# Designing a nanobody against a DUF7665 domain-containing protein

Target, a DUF7665 domain-containing protein from Alphaproteobacteria: MGDPLAARPDEIALRRDLAAGRFRLGVATGRWRLESIAFPHAVASVIAADGIAYGLRFECSDYPRTAVTASPWDVERDQPLAPAMWPKGTSRIPLAFNPQWKNGTCLYLPCDRVSIQGHDPWRTKHPHLLWEPSKGICKYLAIVHELLNSGEYGGRRAVAA

Starting nanobody, numbered sequentially along the chain: QVQLVESGGALVQPGGSLRLSCAASGRTVSDLHMRWYRQAPGKEREWVAYILPDTDIILYEDSVKGRFTISRDDARNTVYLQMNSLKPEDTAVYYCAASEGPFVSDPDYWGQGTQVTVSS

Modelled complex:
Amino acid sequence: MGDPLAARPDEIALRRDLAAGRFRLGVATGRWRLESIAFPHAVASVIAADGIAYGLRFECSDYPRTAVTASPWDVERDQPLAPAMWPKGTSRIPLAFNPQWKNGTCLYLPCDRVSIQGHDPWRTKHPHLLWEPSKGICKYLAIVHELLNSGEYGGRRAVAA
Amino acid sequence: QVQLVESGGALVQPGGSLRLSCAASGRTVSDLHMRWYRQAPGKEREWVAYILPDTDIILYEDSVKGRFTISRDDARNTVYLQMNSLKPEDTAVYYCAASEGPFVSDPDYWGQGTQVTVSS
Repeated sequence: MGDPLAARPDEIALRRDLAAGRFRLGVATGRWRLESIAFPHAVASVIAADGIAYGLRFECSDYPRTAVTASPWDVERDQPLAPAMWPKGTSRIPLAFNPQWKNGTCLYLPCDRVSIQGHDPWRTKHPHLLWEPSKGICKYLAIVHELLNSGEYGGRRAVAA
Repeated sequence: QVQLVESGGALVQPGGSLRLSCAASGRTVSDLHMRWYRQAPGKEREWVAYILPDTDIILYEDSVKGRFTISRDDARNTVYLQMNSLKPEDTAVYYCAASEGPFVSDPDYWGQGTQVTVSS
């Protein structure tokens, strides 16, 4: 960490993935976009079936060996997304996007660094949803994109149910 | 190895109430992702309610929110579905289901189902 202009290995790896073809293909096909990067944080938005962009704020320390953790983010105000604005839907949507889980500070997903803790059975039951260092943040984004473009997704709740 | 047995299905008038039970054996209900599904005649099976094992977080399908309540009794190793303000469209076979993880389209264990009929 000597030179303040020199990027750390984890920051270099994250910036490399965000510039690589897998991430860029997602941008080109309208699945997600990068909003900002201020390491160890990055904000990206995932585009849902109805065209709504949902910001996610990632904490990326020790990337990519260590999984990221992400929370819904209000990109315009640069603050946590109000629970009323979280994605809603059936089954997997309220499960993954649950404002009561860890006080809304992470998604309830096997790929999430915080949520996988204490859920060892998920490693054998949902191997396809686990963090993979070789795919990095794009795997997390792809899982969220698939959820928000599934038949279970029911839009953004602007007011009460 | 895990066995689930539903009970409590009945014929009930619109506006009535009914409590379904799901007795589990072979595993503790607090260790499993317990769910209720239902299947109306000629329709696909649909998710109704879900109780998470680790936080008591409870999720409902929109059409039953405020009318149905899922609960868990660890001492009896049983999950319940309290159904209030029943409507004819709630008529279905109700299934208890369980899985080892939260993100499944096809739970690992299923009960045989219990018939609920809401009719005048």

All structures and binding effects here are computed predictions, not laboratory measurements.

## The CDR3 and CDR2 loops

Problem: What does Pro102Met, in the binder's CDR3, do?

Solution: Computed binding goes down sharply. Pro102 rests against target Tyr108, Trp122 and His126, whereas the methionine design has no reliable placement. Proline's rigid ring may help shape the loop in this background.

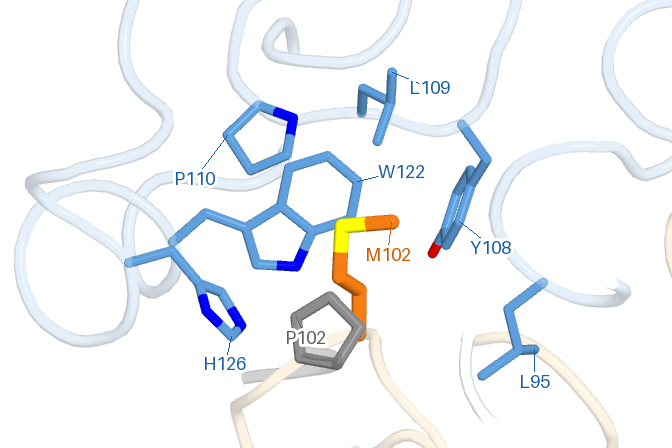
Pro102Met is shown with the old side chain gray, the new one orange and target residues, including Tyr108, Trp122 and His126, blue. Here and below, any dashes link polar atoms that lie close in one sampled model; a bond that most other predictions lack is treated as absent in the text.

Problem: What if Pro102Met comes with Asp54Gly in CDR2 and Ser105Ala in CDR3?

Solution: The trio is predicted to destabilize the complex greatly. Glycine removes the side chain of Asp54, which hydrogen-bonds to target Tyr108 and His119, while Ser105 has no regular partner. No dependable pose emerges to separate their effects.

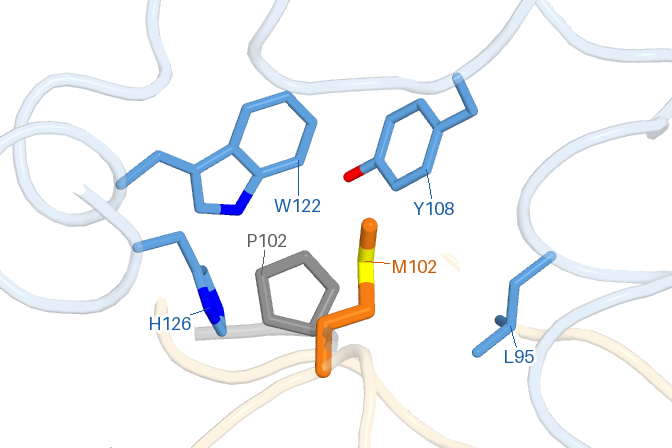
Pro102Met is shown beside target Leu95, Tyr108, Trp122 and His126.

Problem: How does Leu52Pro, in CDR2, fare?

Solution: Computed binding goes up greatly, and this design becomes the incumbent, the best so far. Leu52 lies against target Leu95 and Tyr108, but proline makes no lasting contact. Binder Tyr37 gains a hydrogen bond to target Ser91, while binder Asp54 loses its hydrogen bonds and Glu100 its packing against target Lys125. These contacts hardly explain the gain; proline may favor a useful loop shape.

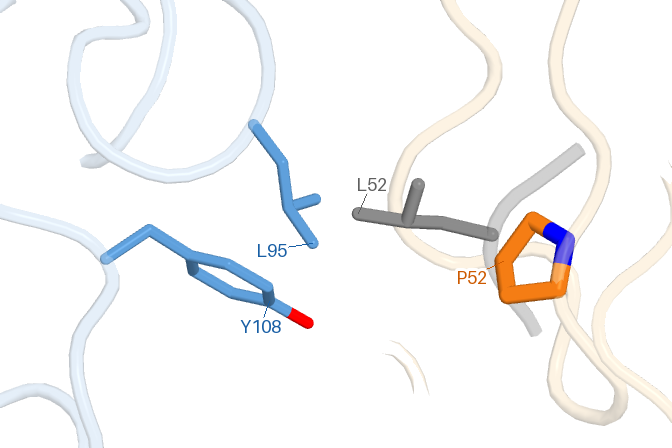
Leu52Pro is shown beside target Leu95 and Tyr108.

## CDR3 and the surrounding loops

Problem: With Pro52 in place, what do Pro102Met and Val104Thr do?

Solution: They are predicted to destabilize the complex severely. In the incumbent, Pro102 meets target Trp122 and His126, and Val104 grazes target Ser91, Arg92, His126 and Glu152. The new design cannot be placed with confidence.

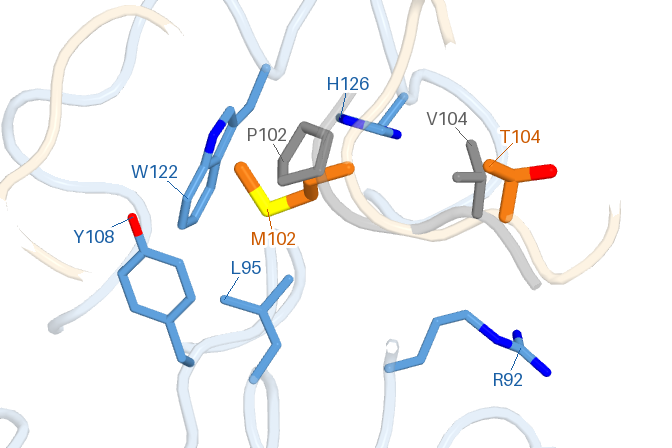
Pro102Met and Val104Thr are shown near target Arg92, Trp122 and His126.

Problem: What follows from His33Asn in CDR1 together with Ser105Ala?

Solution: Computed binding goes up, and both join the incumbent. Neither residue at position 33 steadily touches the target, and alanine brushes target Ser91, Arg92 and Glu152 just as serine does. The contacts leave the gain unexplained, and neither substitution can claim it alone.

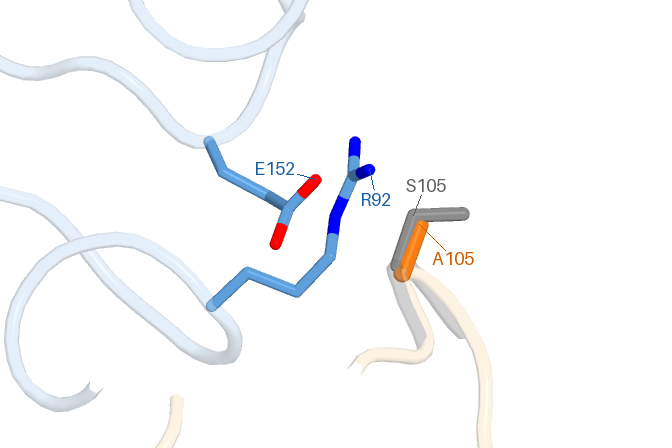
Ser105Ala is shown near target Arg92 and Glu152.

Problem: How does this incumbent respond to Pro102Met, Val104Thr and Asp106Glu, all in CDR3?

Solution: Computed binding goes down steeply. Met102 trades target His126 for Leu95 and Tyr108, Thr104 skims only target Arg92, and position 106 stays unengaged. Binder Phe103 loses its backbone hydrogen bond to target His126, and binder Glu100 a salt bridge to target Lys125, suggesting a shifted loop.

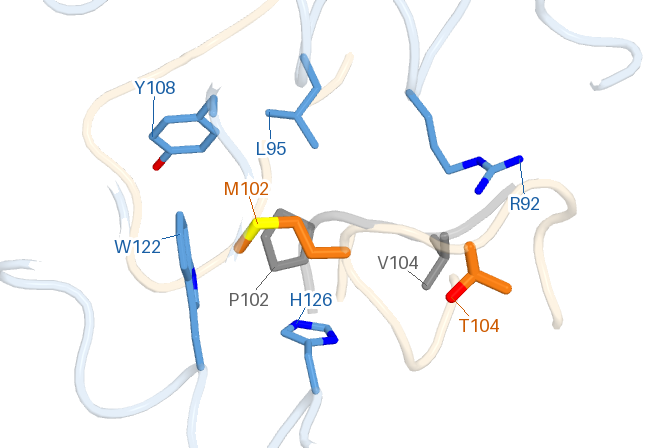
Pro102Met and Val104Thr are shown with target Arg92, Leu95, Tyr108 and Trp122.

Problem: What about just Pro102Met and Val104Thr on the same incumbent?

Solution: The pair is predicted to destabilize the complex strongly, so the drop does not require Asp106Glu. Met102 contacts target Leu95 and Trp122. The binder's Phe103 backbone switches its hydrogen bond from target His126 to Arg92, and the salt bridge again disappears.

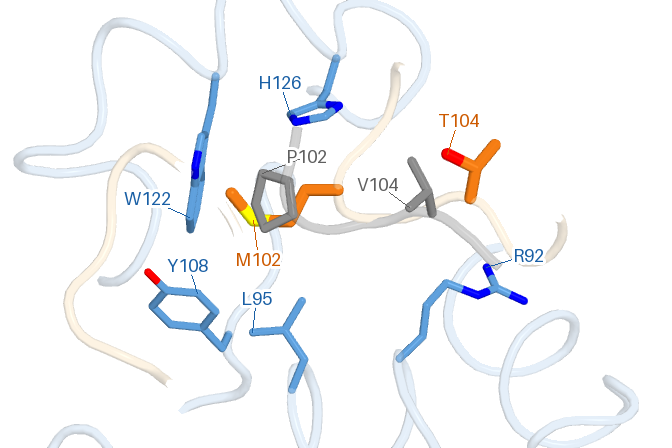
Pro102Met and Val104Thr are shown among target Arg92, Leu95, Trp122 and His126.

Problem: What happens with Ile58Thr in CDR2, plus Val104Thr and Asp106Glu?

Solution: Computed binding goes far down. Positions 58 and 106 have no steady partners before or after, and Thr104 only brushes target Arg92 and His126. Contacts around target Ser91 rearrange and binder Ile57 leaves target Trp101, so the harm may be indirect.

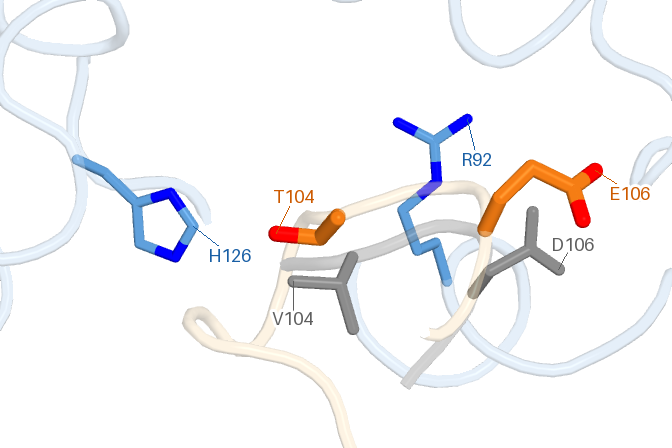
Val104Thr and Asp106Glu are shown with target Arg92 and His126.

Problem: What does Val104Thr do alone?

Solution: It is predicted to destabilize the complex, though less than those combinations. Threonine loses valine's faint contact with target Glu152, and binder Tyr37 loses its hydrogen bond to target Ser91. The side chains are similar in size, so replacing a methyl with a polar hydroxyl may be the cost.

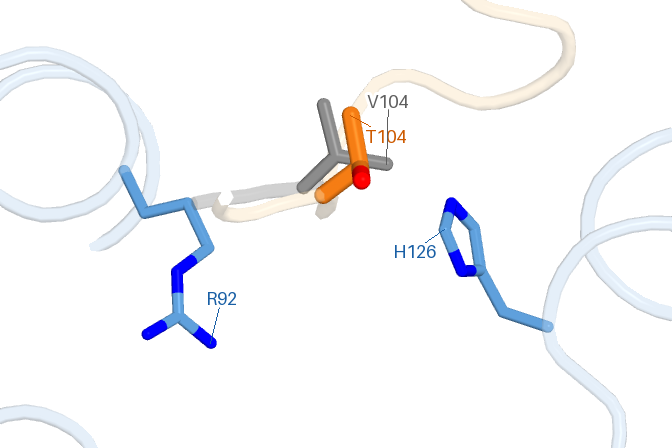
Val104Thr is shown beside target Arg92 and His126.

Problem: And Pro102Met alone on this incumbent?

Solution: Computed binding goes down heavily. Methionine reaches target Leu95, Tyr108 and Trp122, and its backbone hydrogen-bonds to target His126 in place of binder Phe103. Here the new contacts apparently fail to compensate for losing proline.

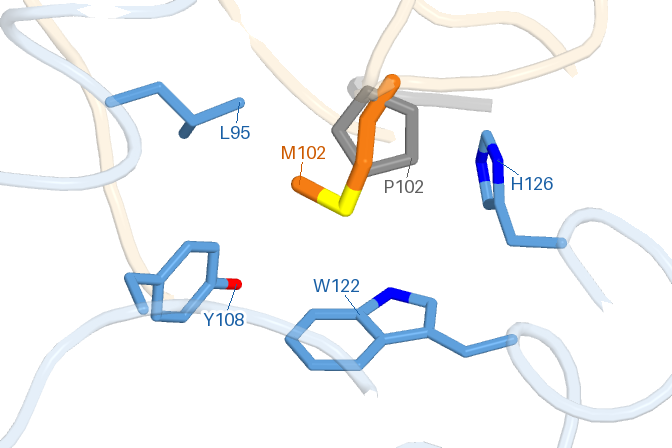
Pro102Met is shown with target Leu95, Tyr108, Trp122 and His126.

Problem: What results from Pro53Ser and Asp54Gly in CDR2, combined with Pro102Met?

Solution: This design is predicted to stabilize the complex, and all three substitutions are carried forward. Met102 keeps proline's contact with target Trp122, adds Leu95 and makes a backbone hydrogen bond to His126. As before, position 53 has no steady partner and position 54 only grazes target His119. Binder Arg35, Trp47 and Tyr50 engage target Ser91 in place of binder Tyr37.

A more flexible CDR2 may let the nanobody settle in a way that suits methionine, but the credit belongs to the combination.

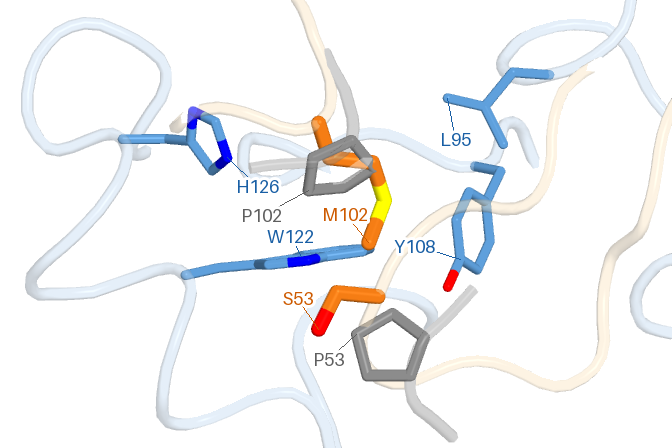
Pro102Met and Pro53Ser are shown with target Leu95, Tyr108, Trp122 and His126.

Problem: What is the effect of Glu100Leu in CDR3?

Solution: Computed binding is essentially unchanged, and the incumbent stays. Glu100 now only skims target Lys125, and leucine finds no steady partner, so this charge seems to matter little here.

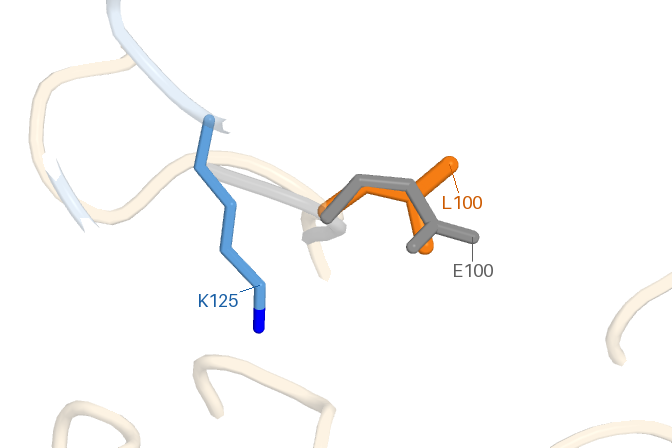
Glu100Leu is shown near target Lys125.

Problem: How does Met102His fare?

Solution: It is predicted to destabilize the complex greatly, and no trustworthy pose remains. A polar, rigid ring may be unable to follow methionine's flexible, nonpolar chain against target Leu95 and Trp122.

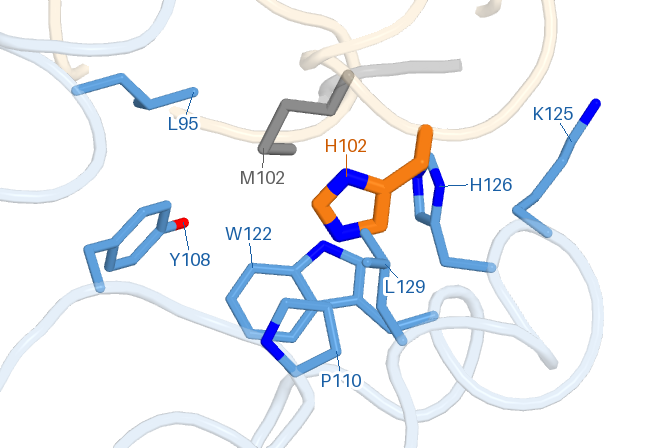
Met102His is overlaid on the earlier design's pose, near target Leu95, Trp122 and His126.

Problem: What about Met102Tyr?

Solution: Computed binding goes down sharply. Tyrosine keeps the backbone hydrogen bond and lies against target Tyr108, Trp122 and His126, but gives up Leu95. Binder Arg35 and Trp47 lose their contacts with target Ser91, suggesting that the bulky ring shifts the nanobody.

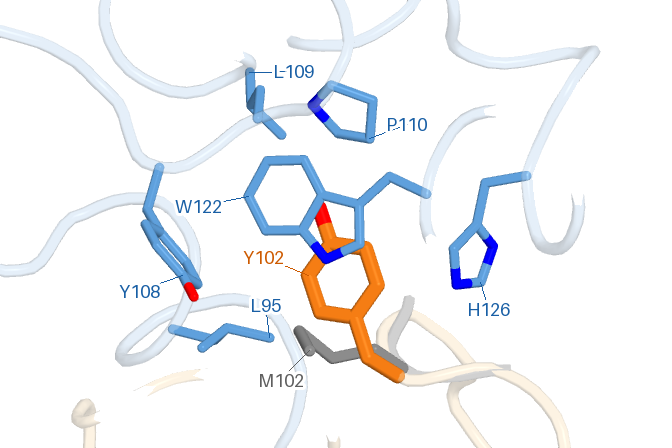
Met102Tyr is shown among target Leu95, Tyr108, Trp122 and His126.

## Across all three CDRs

Problem: What do Arg35Tyr in CDR1, Ile57Val in CDR2 and Ala105Leu in CDR3 do together?

Solution: They are predicted to destabilize the complex severely, leaving its geometry uncertain. In the incumbent, Arg35 hydrogen-bonds to target Ser91, Ile57 covers target Leu95 and Tyr108, and Ala105 brushes target Arg92 and Glu152. A lost bond, reduced packing or added bulk could each contribute.

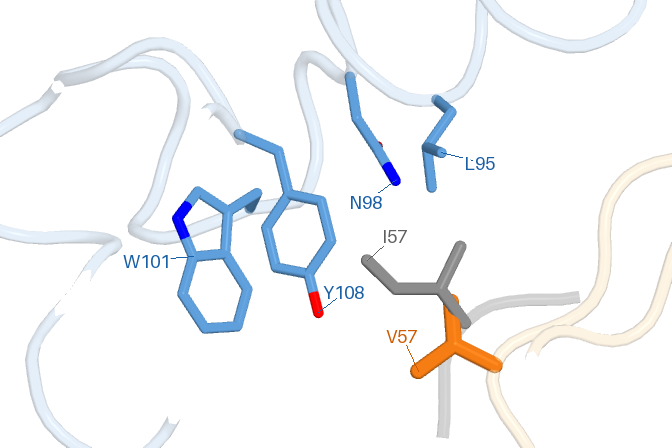
Ile57Val is overlaid on the earlier design's pose, near target Leu95, Trp101 and Tyr108.

Problem: What follows from Tyr50Glu and Ile57Val in CDR2, with Phe103Ile in CDR3?

Solution: Computed binding goes far down, with no reliable placement. The incumbent's Tyr50 leans on target Ser91, and its Phe103 nestles among target Leu95, Tyr108, Leu109, Pro110, Trp122, His126 and Leu129. Isoleucine probably fills this largely nonpolar pocket poorly, although its effect is not isolated.

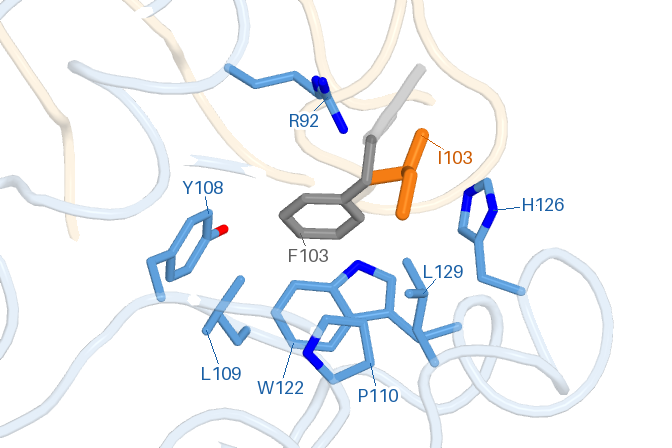
Phe103Ile is shown among target Tyr108, Leu109, Pro110, Trp122, His126 and Leu129.

Problem: How do Arg27Glu in CDR1, Gly54Asp and Phe103Leu fare?

Solution: The set is predicted to destabilize the complex strongly. Arg27Glu removes a positive charge near target Lys125, which gains salt bridges to binder Asp54 and Asp31. However, Leu103 contacts only target Arg92 and Leu129, and binder Arg35 and Met102 lose their hydrogen bonds. Better charge pairing seemingly cannot offset the lost packing and bonds.

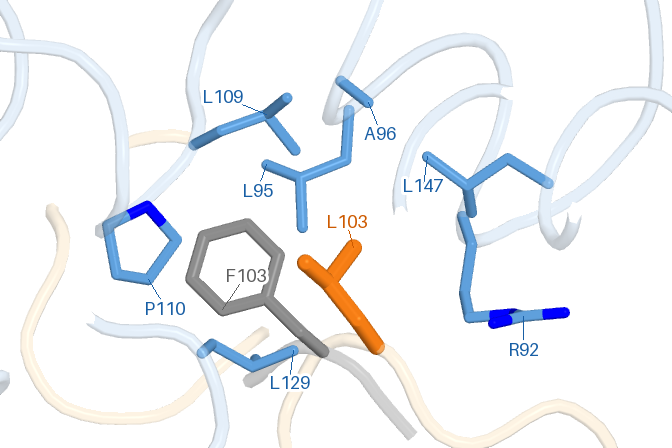
Phe103Leu is shown among target Arg92, Leu95, Leu109, Pro110 and Leu129.

## The whole interface

The best design carries His33Asn, Leu52Pro, Pro53Ser, Asp54Gly, Pro102Met and Ser105Ala. Its computed binding is far above that of the start, and its interface is predicted with confidence.

Final sequence: QVQLVESGGALVQPGGSLRLSCAASGRTVSDLNMRWYRQAPGKEREWVAYIPSGTDIILYEDSVKGRFTISRDDARNTVYLQMNSLKPEDTAVYYCAASEGMFVADPDYWGQGTQVTVSS

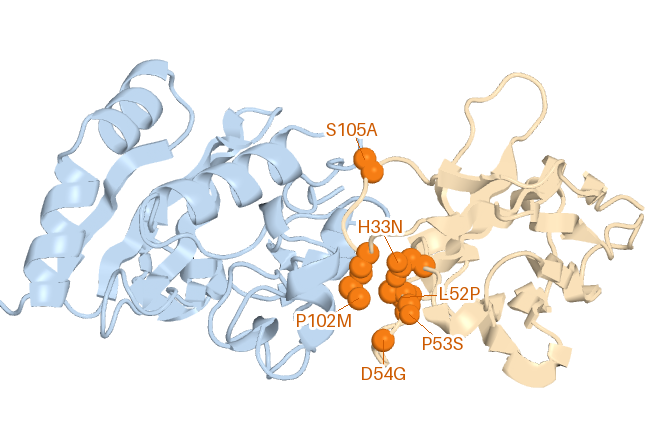
The final complex is shown with the target pale blue, the binder pale orange and side chains that differ from the start as orange spheres.

The predictions favor an aromatic Phe103 on the binder, filling the pocket around target Tyr108, Pro110 and Trp122. Beside it, they favor proline at position 102 until CDR2 carries Pro52, Ser53 and Gly54, where flexible, nonpolar methionine outperforms histidine and tyrosine. The binder's nonpolar Ile57 and Leu59 cover target Leu95, and its Thr55 hydrogen-bonds to target Tyr108. Around target Ser91, the binder supplies a hydrogen bond from Arg35 and aromatic packing from Trp47 and Tyr50.

The predictions also favor Pro52, despite its lack of steady contact in the design that introduces it, and valine over threonine at position 104. They disfavor introducing Met102 alone and, on the evidence of combined substitutions only, shortening Ile57 or replacing Phe103 with a smaller aliphatic side chain.